A binder at this site on the putative tellurium resistance protein from Gordonia faces a chemically mixed surface. Aromatic and aliphatic side chains lie among acidic groups, amides and loop backbone, whose polar atoms are costly to take out of water. The binder is a 116-residue nanobody, and both chains are numbered sequentially, not by an antibody scheme. All structures and binding effects here are inferred by computation, not measured.

Target sequence: MAARTGLQRVSIGVGWDITPSVANLDLDLAAFALPSTGVVRSDKDFVFFNNLSACDGAIKLTSDAAVFRGWREEMTVDTGALPPDIERVRIAVSSYGGEGPFRQFPAGFVELWDSGAGQLARCDLGIFAEERALVYADLRRDRDRWVIDARGEPHDDLASVARSMGVKV

Starting nanobody: EVQLQASGGGLVQAGGSLRLSCAASRSDFSKLLVGWYRQAPGKQRELVASITSRGGALYPDSVKGRFAISRDNAENTVYLQMNSLKPEDTAVYYCNTRSIDGTGFWGQGTQVTVSS

Backbone model:
Amino acid sequence: MAARTGLQRVSIGVGWDITPSVANLDLDLAAFALPSTGVVRSDKDFVFFNNLSACDGAIKLTSDAAVFRGWREEMTVDTGALPPDIERVRIAVSSYGGEGPFRQFPAGFVELWDSGAGQLARCDLGIFAEERALVYADLRRDRDRWVIDARGEPHDDLASVARSMGVKV
Amino acid sequence: EVQLQASGGGLVQAGGSLRLSCAASRSDFSKLLVGWYRQAPGKQRELVASITSRGGALYPDSVKGRFAISRDNAENTVYLQMNSLKPEDTAVYYCNTRSIDGTGFWGQGTQVTVSS
């Protein structure tokens, strides 16, 4: 009988089928470290393409072009290294380039893995074909462990996601 | 309007080096993400390096260890140092930035040609 454990080291990845028609497109991952107020402590806790880490490296975005599991970009979260006042890490994905909506990414996806439990979630972005940005999931502190809350909250763009959590953009 | 211009290309022998420059006439250049991309004839444009406003750099495996991106915010310039060049690196090189509303900004590129 296996005991249920909380999240430890979480990896979130995005990918799609690359063809000539999508050469200048990208899916961007973002993460927000949130205290109980639901707004970032400062803009430094918004991790994205122009701010690659937060919380002393507990949250990191890498695009070293590693193709692990077919990913174009990876966000990592070390839950054990998160500051005590951080209650949630909110994960978002957004579209860059082209006409904007997720439908422009063939077989576009976002998925979540945990170092202990393996693959926990996968979302086909075709479900959100007309959207341009999505709050995908929260990692939430639940007393003595971390758990995942599925989301699916669409936004107009990453700027809208960031504003909803107190980032001045 | 943001417009990043690439320069410094030329003809070089395999194994040689070139240093490309990316500049914009803007006071906020130091706050921009800058990406270097290349496009060979008949090929897709591909990222070869990026640098954040705070200096975090990223590279694909095809150039890692050979290319180095850096920025000089006093001169409003981002550089791409390309070492150990191969004929496969022959391409037009572009620099750009992107906005969190999902749009990108491109300028003219600079030709790099690596001969055998």
């Amino acid at each position: 009988m296996a005991a249920r454990t909380g999240l430890q080291r979480v990896s979130i990845g995005v990918g799609w089928d690359i063809t000539p028609s999508v050469a200048n497109l990208d899916l961007d991952l973002a993460a927000f470290a949130l205290p109980s107020t639901g707004v970032v402590r400062s803009d430094k806790d918004f991790v994205f393409f122009n701010n690659l880490s937060a919380c002393d490296g507990a949250i990191k975005l890498t695009s070293d072009a590693a193709v692990f599991r077919g990913w174009r970009e990876e966000m990592t979260v070390d839950t054990g290294a998160l500051p005590p006042d951080i209650e949630r890490v909110r994960i978002a994905v957004s579209s860059y380039g082209g006409e904007g909506p997720f439908r422009q990414f063939p077989a576009g996806f976002v998925e979540l893995w945990d170092s202990g439990a393996g693959q926990l979630a996968r979302c086909d972005l075709g479900i959100f074909a007309e959207e341009r940005a999505l709050v995908y999931a929260d990692l939430r502190r639940d007393r003595d462990r971390w758990v995942i809350d599925a989301r699916g909250e669409p936004h107009d763009d990453l700027a809208s996601v960031a504003r909803s959590m107190g980032v001045k953009v | 309007e943001v417009q990043l211009q690439a320069s410094g290309g030329g003809l070089v022998q395999a194994g040689g080096s070139l240093r490309l420059s990316c500049a914009a006439s803007r006071s906020d250049f130091s706050k921009l993400l800058v990406g270097w991309y290349r496009q060979a004839p008949g090929k897709q444009r591909e990222l070869v390096a990026s640098i954040t406003s705070r200096g975090g750099a990223l590279y694909p495996d095809s150039v890692k260890g050979r290319f180095a991106i850096s920025r000089d915010n006093a001169e409003n310039t981002v550089y791409l140092q390309m070492n150990s060049l191969k004929p496969e690196d022959t391409a037009v090189y572009y620099c750009n930035t992107r906005s969190i509303d999902g749009t990108g900004f491109w300028g003219q590129g600079t030709q790099v040609t690596v001969s055998s």

The first variant combines L32S in CDR1 with R54A in CDR2. Leu32 grazes target Asn50, and Arg54 lies near the like charge of target Lys44. After these mutations, the nanobody is predicted to bind more loosely. Ser32 still grazes Asn50, and Ala54 has no steady partner. New hydrogen bonds appear elsewhere, but the losses include a salt bridge from binder Lys64 to target Asp64. Leu32 may support its loop, though neither mutation can be singled out.

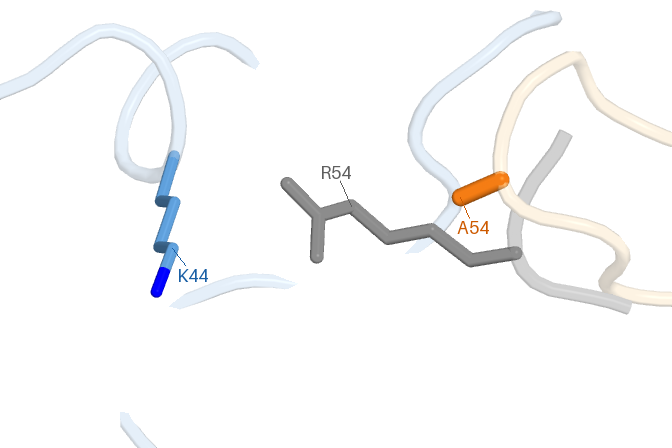
R54A beside target Lys44, with the old side chain gray, the new one orange and the target blue. In every panel, a dashed line is a polar contact in that particular model; the text counts only contacts that most of the models share.

Y59K replaces a CDR2 tyrosine that brushes target Ser63 and Asp64. Against the best design so far, still the starting one, it likely ties on predicted binding and is not kept. Lys59 makes no lasting contact, and the salt bridge of binder Lys64 is lost again, suggesting that it contributes little.

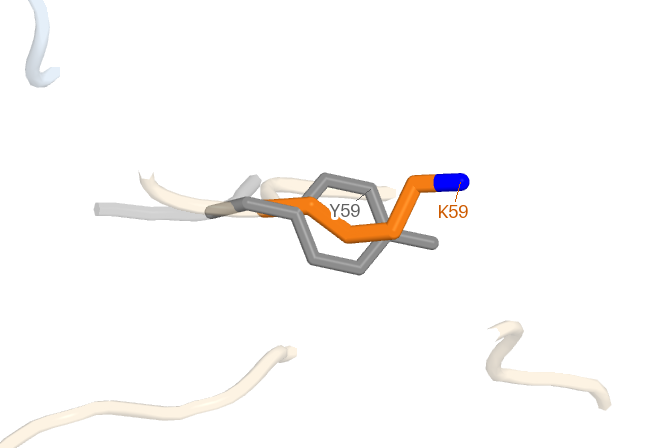
Y59K, with no target residue near enough to be drawn.

L58S and N96F together alter a CDR2 leucine resting on target Leu52 and Ser63 and a CDR3 asparagine at the edge of target Tyr96. The computed verdict is strongly destabilizing for binding. No reliable bound arrangement emerges, so lost packing and added bulk both remain possible causes.

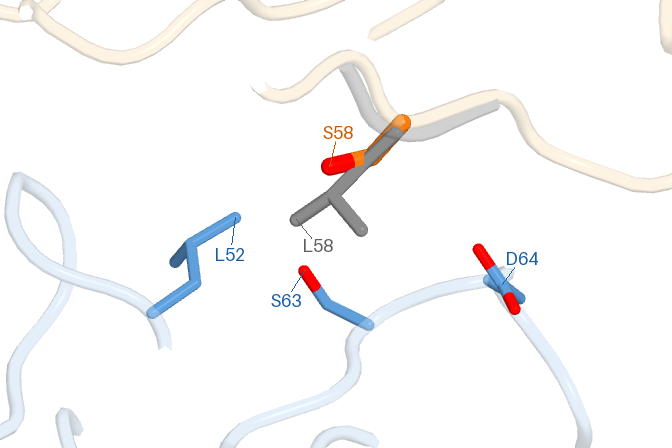
L58S overlaid on the earlier design's pose, with target Leu52, Ser63 and Asp64.

S53G strips the side chain from a CDR2 serine that has a backbone hydrogen bond to target Asn50. If it is made, binding is expected to be severely compromised. The nanobody cannot be placed with confidence. Glycine could form the same bond, so extra loop flexibility may be responsible.

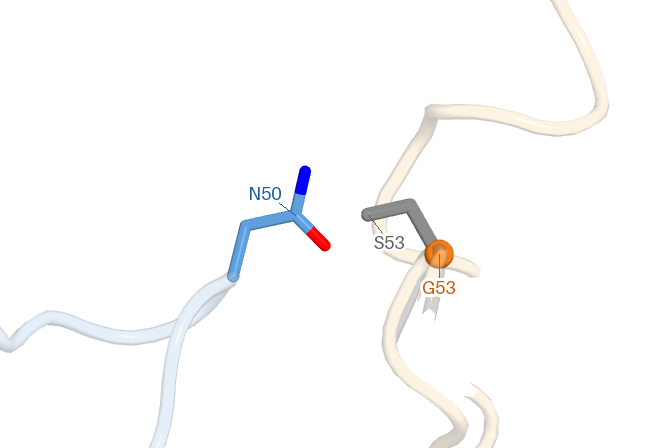
S53G overlaid on the earlier design's pose, with target Asn50.

G104N adds an amide where a CDR3 glycine skims target Tyr96. Should it be made, recognition of the target is predicted to deteriorate. Asn104 lies against Tyr96 and hydrogen-bonds to it, while binder Leu58 loses target Ser63. The new bond may not repay the cost of removing water from the amide.

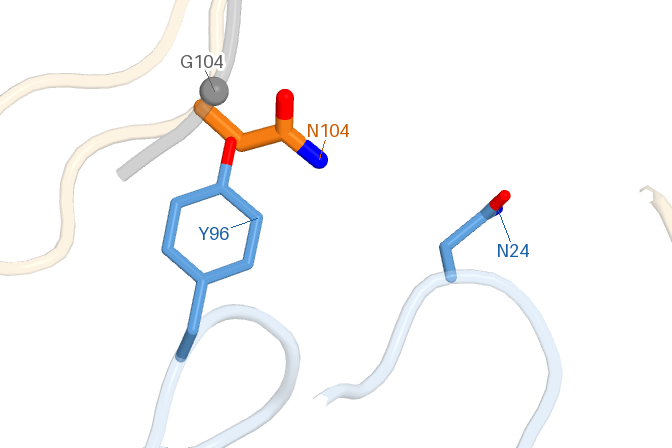
G104N with target Asn24 and Tyr96.

S99F changes a CDR3 serine in marginal contact with target Phe49. In comparison to the best design so far, this variant shows a gain in predicted affinity, and it is carried forward. Phe99 is just as marginal, so the contacts do not explain the gain.

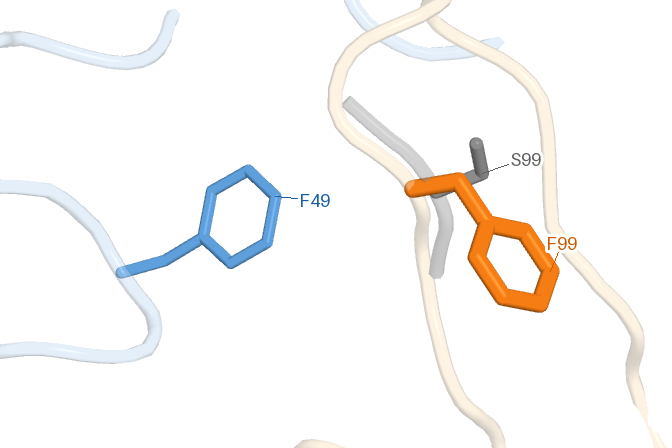
S99F with target Phe49.

R98K and I100L flank the new phenylalanine. Arg98 forms salt bridges with target Asp26 and Asp28 and leans on Phe49 and Tyr96. Ile100 sits among target Phe46, Phe48, Phe49, Leu158, Ala159 and Val169, its backbone hydrogen-bonded to those of Leu158 and Ala159. After both mutations, the nanobody is predicted to bind tighter, and both are kept. Lys98 preserves the salt bridges and shifts its packing from Asp26 to Asp28. Leu100 gives up only Phe49, and binder Thr97 gains a backbone hydrogen bond to target Tyr96. Charge and hydrophobicity are conserved, so shape probably matters, but the credit cannot be divided.

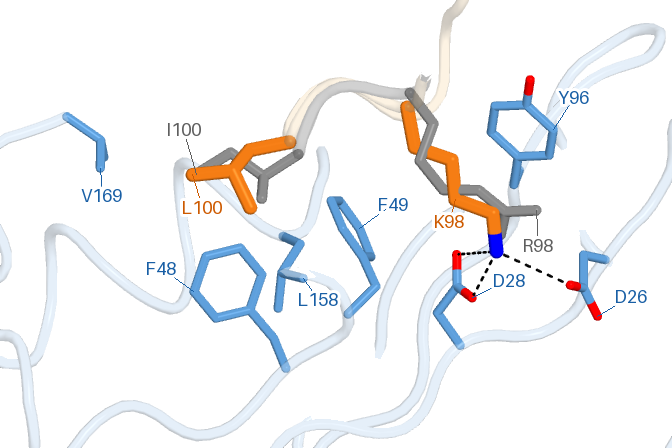
R98K and I100L with target Asp26, Asp28, Phe48, Phe49, Tyr96, Leu158 and Val169.

The next variant pairs N96L with G102T. Binder Asn96 now hydrogen-bonds to target Tyr96, and binder Gly102 bonds backbone to backbone with target Gly97. Against the best design so far, the pair loses heavily on predicted binding. Leu96 finds no steady partner, and Thr102 trades the Gly97 bond for contact with Tyr96. The bonds from binder Leu100 to target Leu158 and from binder Trp106 to target Tyr96 also disappear. Either mutation could be displacing CDR3.

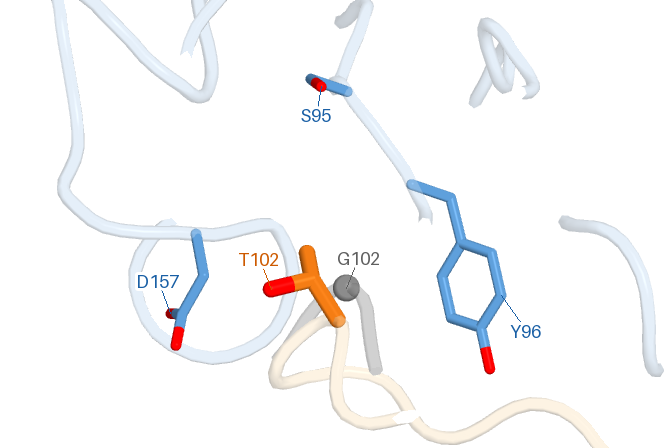
G102T with target Ser95, Tyr96 and Asp157.

Y59W enlarges a tyrosine that now has a backbone hydrogen bond to target Ser63. The computed verdict is neutral for binding, and tyrosine stays. Trp59 keeps the bond, which plausibly depends little on the side chain.

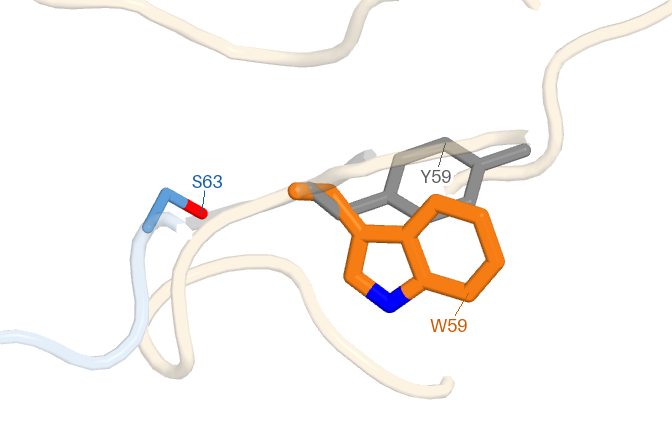
Y59W with target Ser63.

T103D places an acid where a CDR3 threonine lightly meets target Tyr96. If it is made, modelled binding is badly compromised. No dependable pose remains to show why. Repulsion from the site's aspartates and a change in loop conformation are both possible.

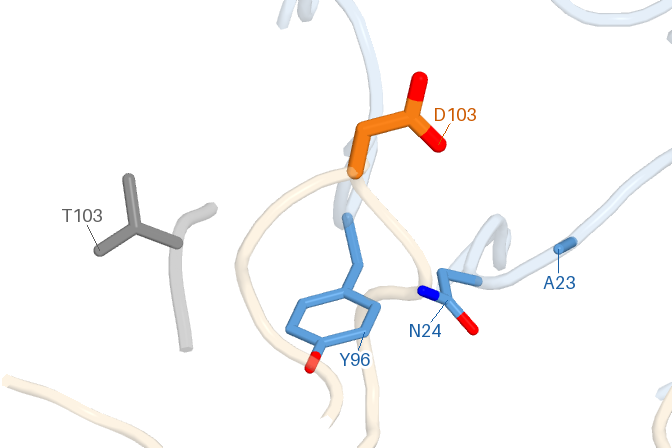
T103D overlaid on the earlier design's pose, with target Ala23, Asn24 and Tyr96.

G104L returns to the glycine that skims target Tyr96. Should it be made, recognition is predicted to improve, and it joins the best design so far. Leu104 nestles against target Leu25, Tyr96 and Gly97. Binder Leu100 regains target Phe49 and binder Trp106 bonds to the backbone of target Asn24, although binder Asn96 and Thr97 lose their bonds to Tyr96. The contrast with the similarly sized asparagine, tried in an earlier design, suggests that this patch rewards nonpolar surface rather than bulk alone.

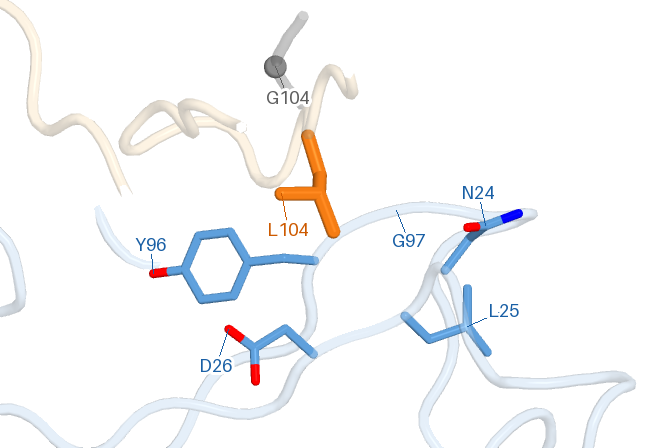
G104L with target Asn24, Leu25, Asp26, Tyr96 and Gly97.

L100T changes the leucine lodged among target Phe46, Phe48, Phe49, Leu158, Ala159 and Val169. In comparison to the best design so far, the variant shows a large loss of predicted affinity. Its placement is uncertain, but threonine is probably too short and polar for this hydrophobic pocket.

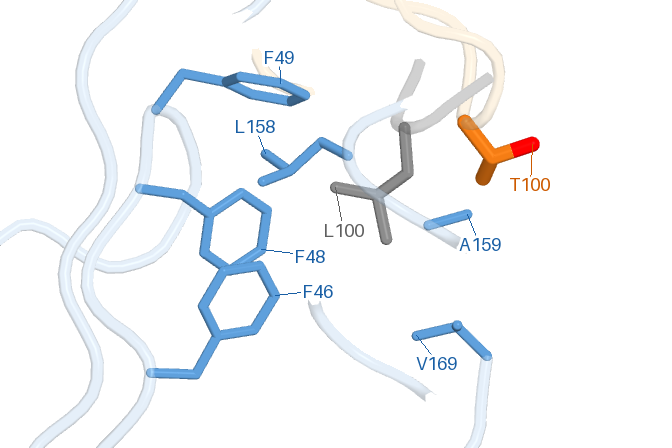
L100T overlaid on the earlier design's pose, with target Phe46, Phe48, Phe49, Leu158, Ala159 and Val169.

L100M offers the same pocket an unbranched side chain. After this mutation, the nanobody is expected to bind about as before, and leucine is retained. Met100 keeps the backbone bonds and all the packing except that with Phe49. A flexible, nonpolar chain of similar size appears to be an adequate substitute.

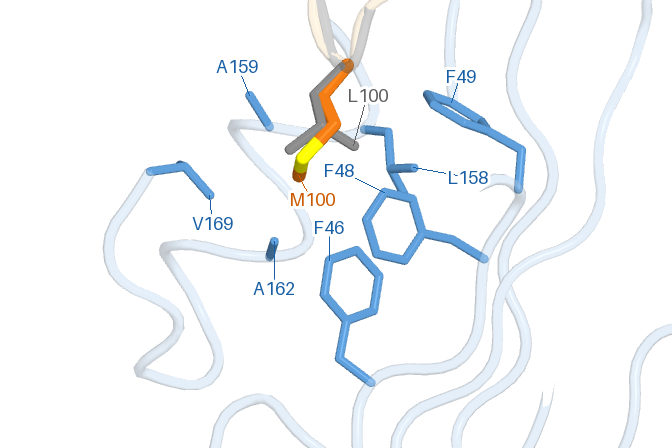
L100M with target Phe46, Phe48, Phe49, Leu158, Ala159, Ala162 and Val169.

L58F and L100Y put rings in place of Leu58, now against target Leu52 and Thr62, and of the pocket leucine. Against the best design so far, the pair loses by a wide margin on computed binding. Phe58 leaves Leu52 and lies along target Thr62, Ser63 and Asp64. Tyr100 holds the backbone bonds but no longer packs against target Phe46, Phe49 or Leu158. Tyrosine may fit the pocket poorly, though L58F could also account for the loss.

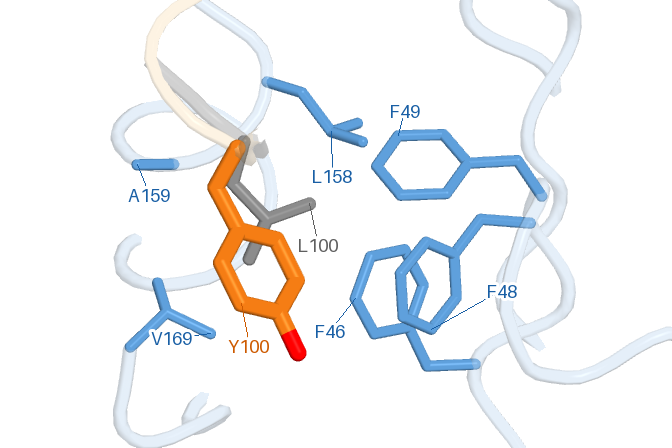
L100Y with target Phe46, Phe48, Phe49, Leu158, Ala159 and Val169.

K98W replaces the lysine that bridges target Asp26 and Asp28 and rests against Phe49 and Tyr96. The predicted verdict is strongly destabilizing for binding. No convincing complex is found. Unlike arginine or lysine, tryptophan would leave the acids without this counter-charge, and its broad ring may crowd them.

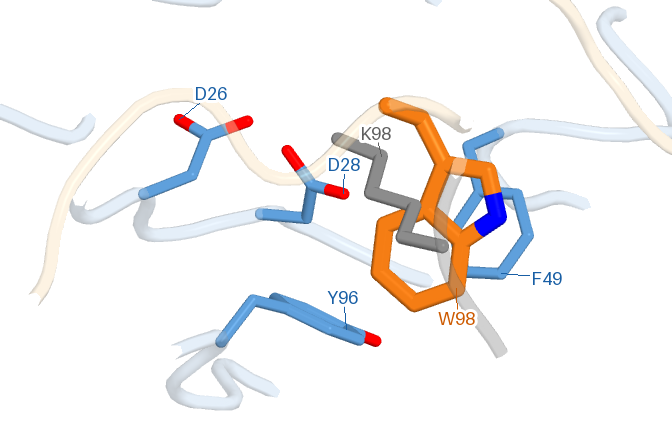
K98W overlaid on the earlier design's pose, with target Asp26, Asp28, Phe49 and Tyr96.

G102D changes only the glycine whose backbone pairs with target Gly97. If it is made, binding is expected to be greatly compromised. Asp102 loses that bond and merely grazes target Tyr96. Binder Leu100 loses its backbone bond to target Leu158, and binder Leu104 parts from target Leu25 and Gly97. The same backbone bonds are lost in the variant containing G102T, suggesting that a side chain here keeps CDR3 from lying close to the target.

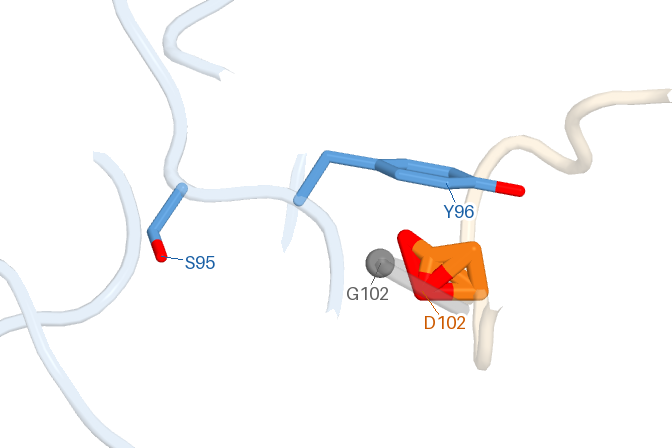
G102D with target Ser95 and Tyr96.

The best design overall carries R98K, S99F, I100L and G104L, all in CDR3, and is predicted to bind far better than the starting nanobody, with a confidently modelled interface.

Final nanobody: EVQLQASGGGLVQAGGSLRLSCAASRSDFSKLLVGWYRQAPGKQRELVASITSRGGALYPDSVKGRFAISRDNAENTVYLQMNSLKPEDTAVYYCNTKFLDGTLFWGQGTQVTVSS

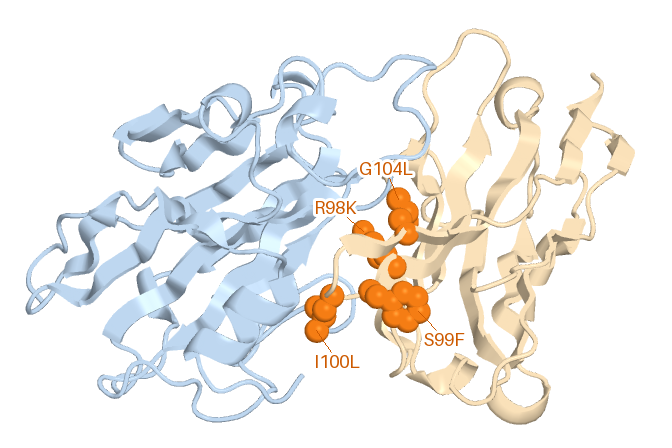
The whole final complex, with the target pale blue, the binder pale orange and the side chains that differ from the start as orange spheres.

The predictions favor an interface carried by CDR3. It has a positive side chain at position 98 for target Asp26 and Asp28, a medium-sized nonpolar one such as leucine or methionine at 100 for the phenylalanine-lined pocket, glycine at 102 for backbone pairing with target Gly97, and leucine at 104 against target Leu25 and Tyr96. Phenylalanine at 99 helps for no evident reason. Binder Lys31, Leu33, Thr52, Ser53 and Leu58 provide support around target Asn50 and Leu52, while position 59 tolerates both replacements tried.

The predictions disfavor glycine at binder position 53, tryptophan at 98, threonine at 100, aspartate at 102 or 103, and asparagine at 104. Changes at 32, 54, 58 and 96, along with tyrosine at 100 and threonine at 102, are tested only in pairs, so the case against each is less certain.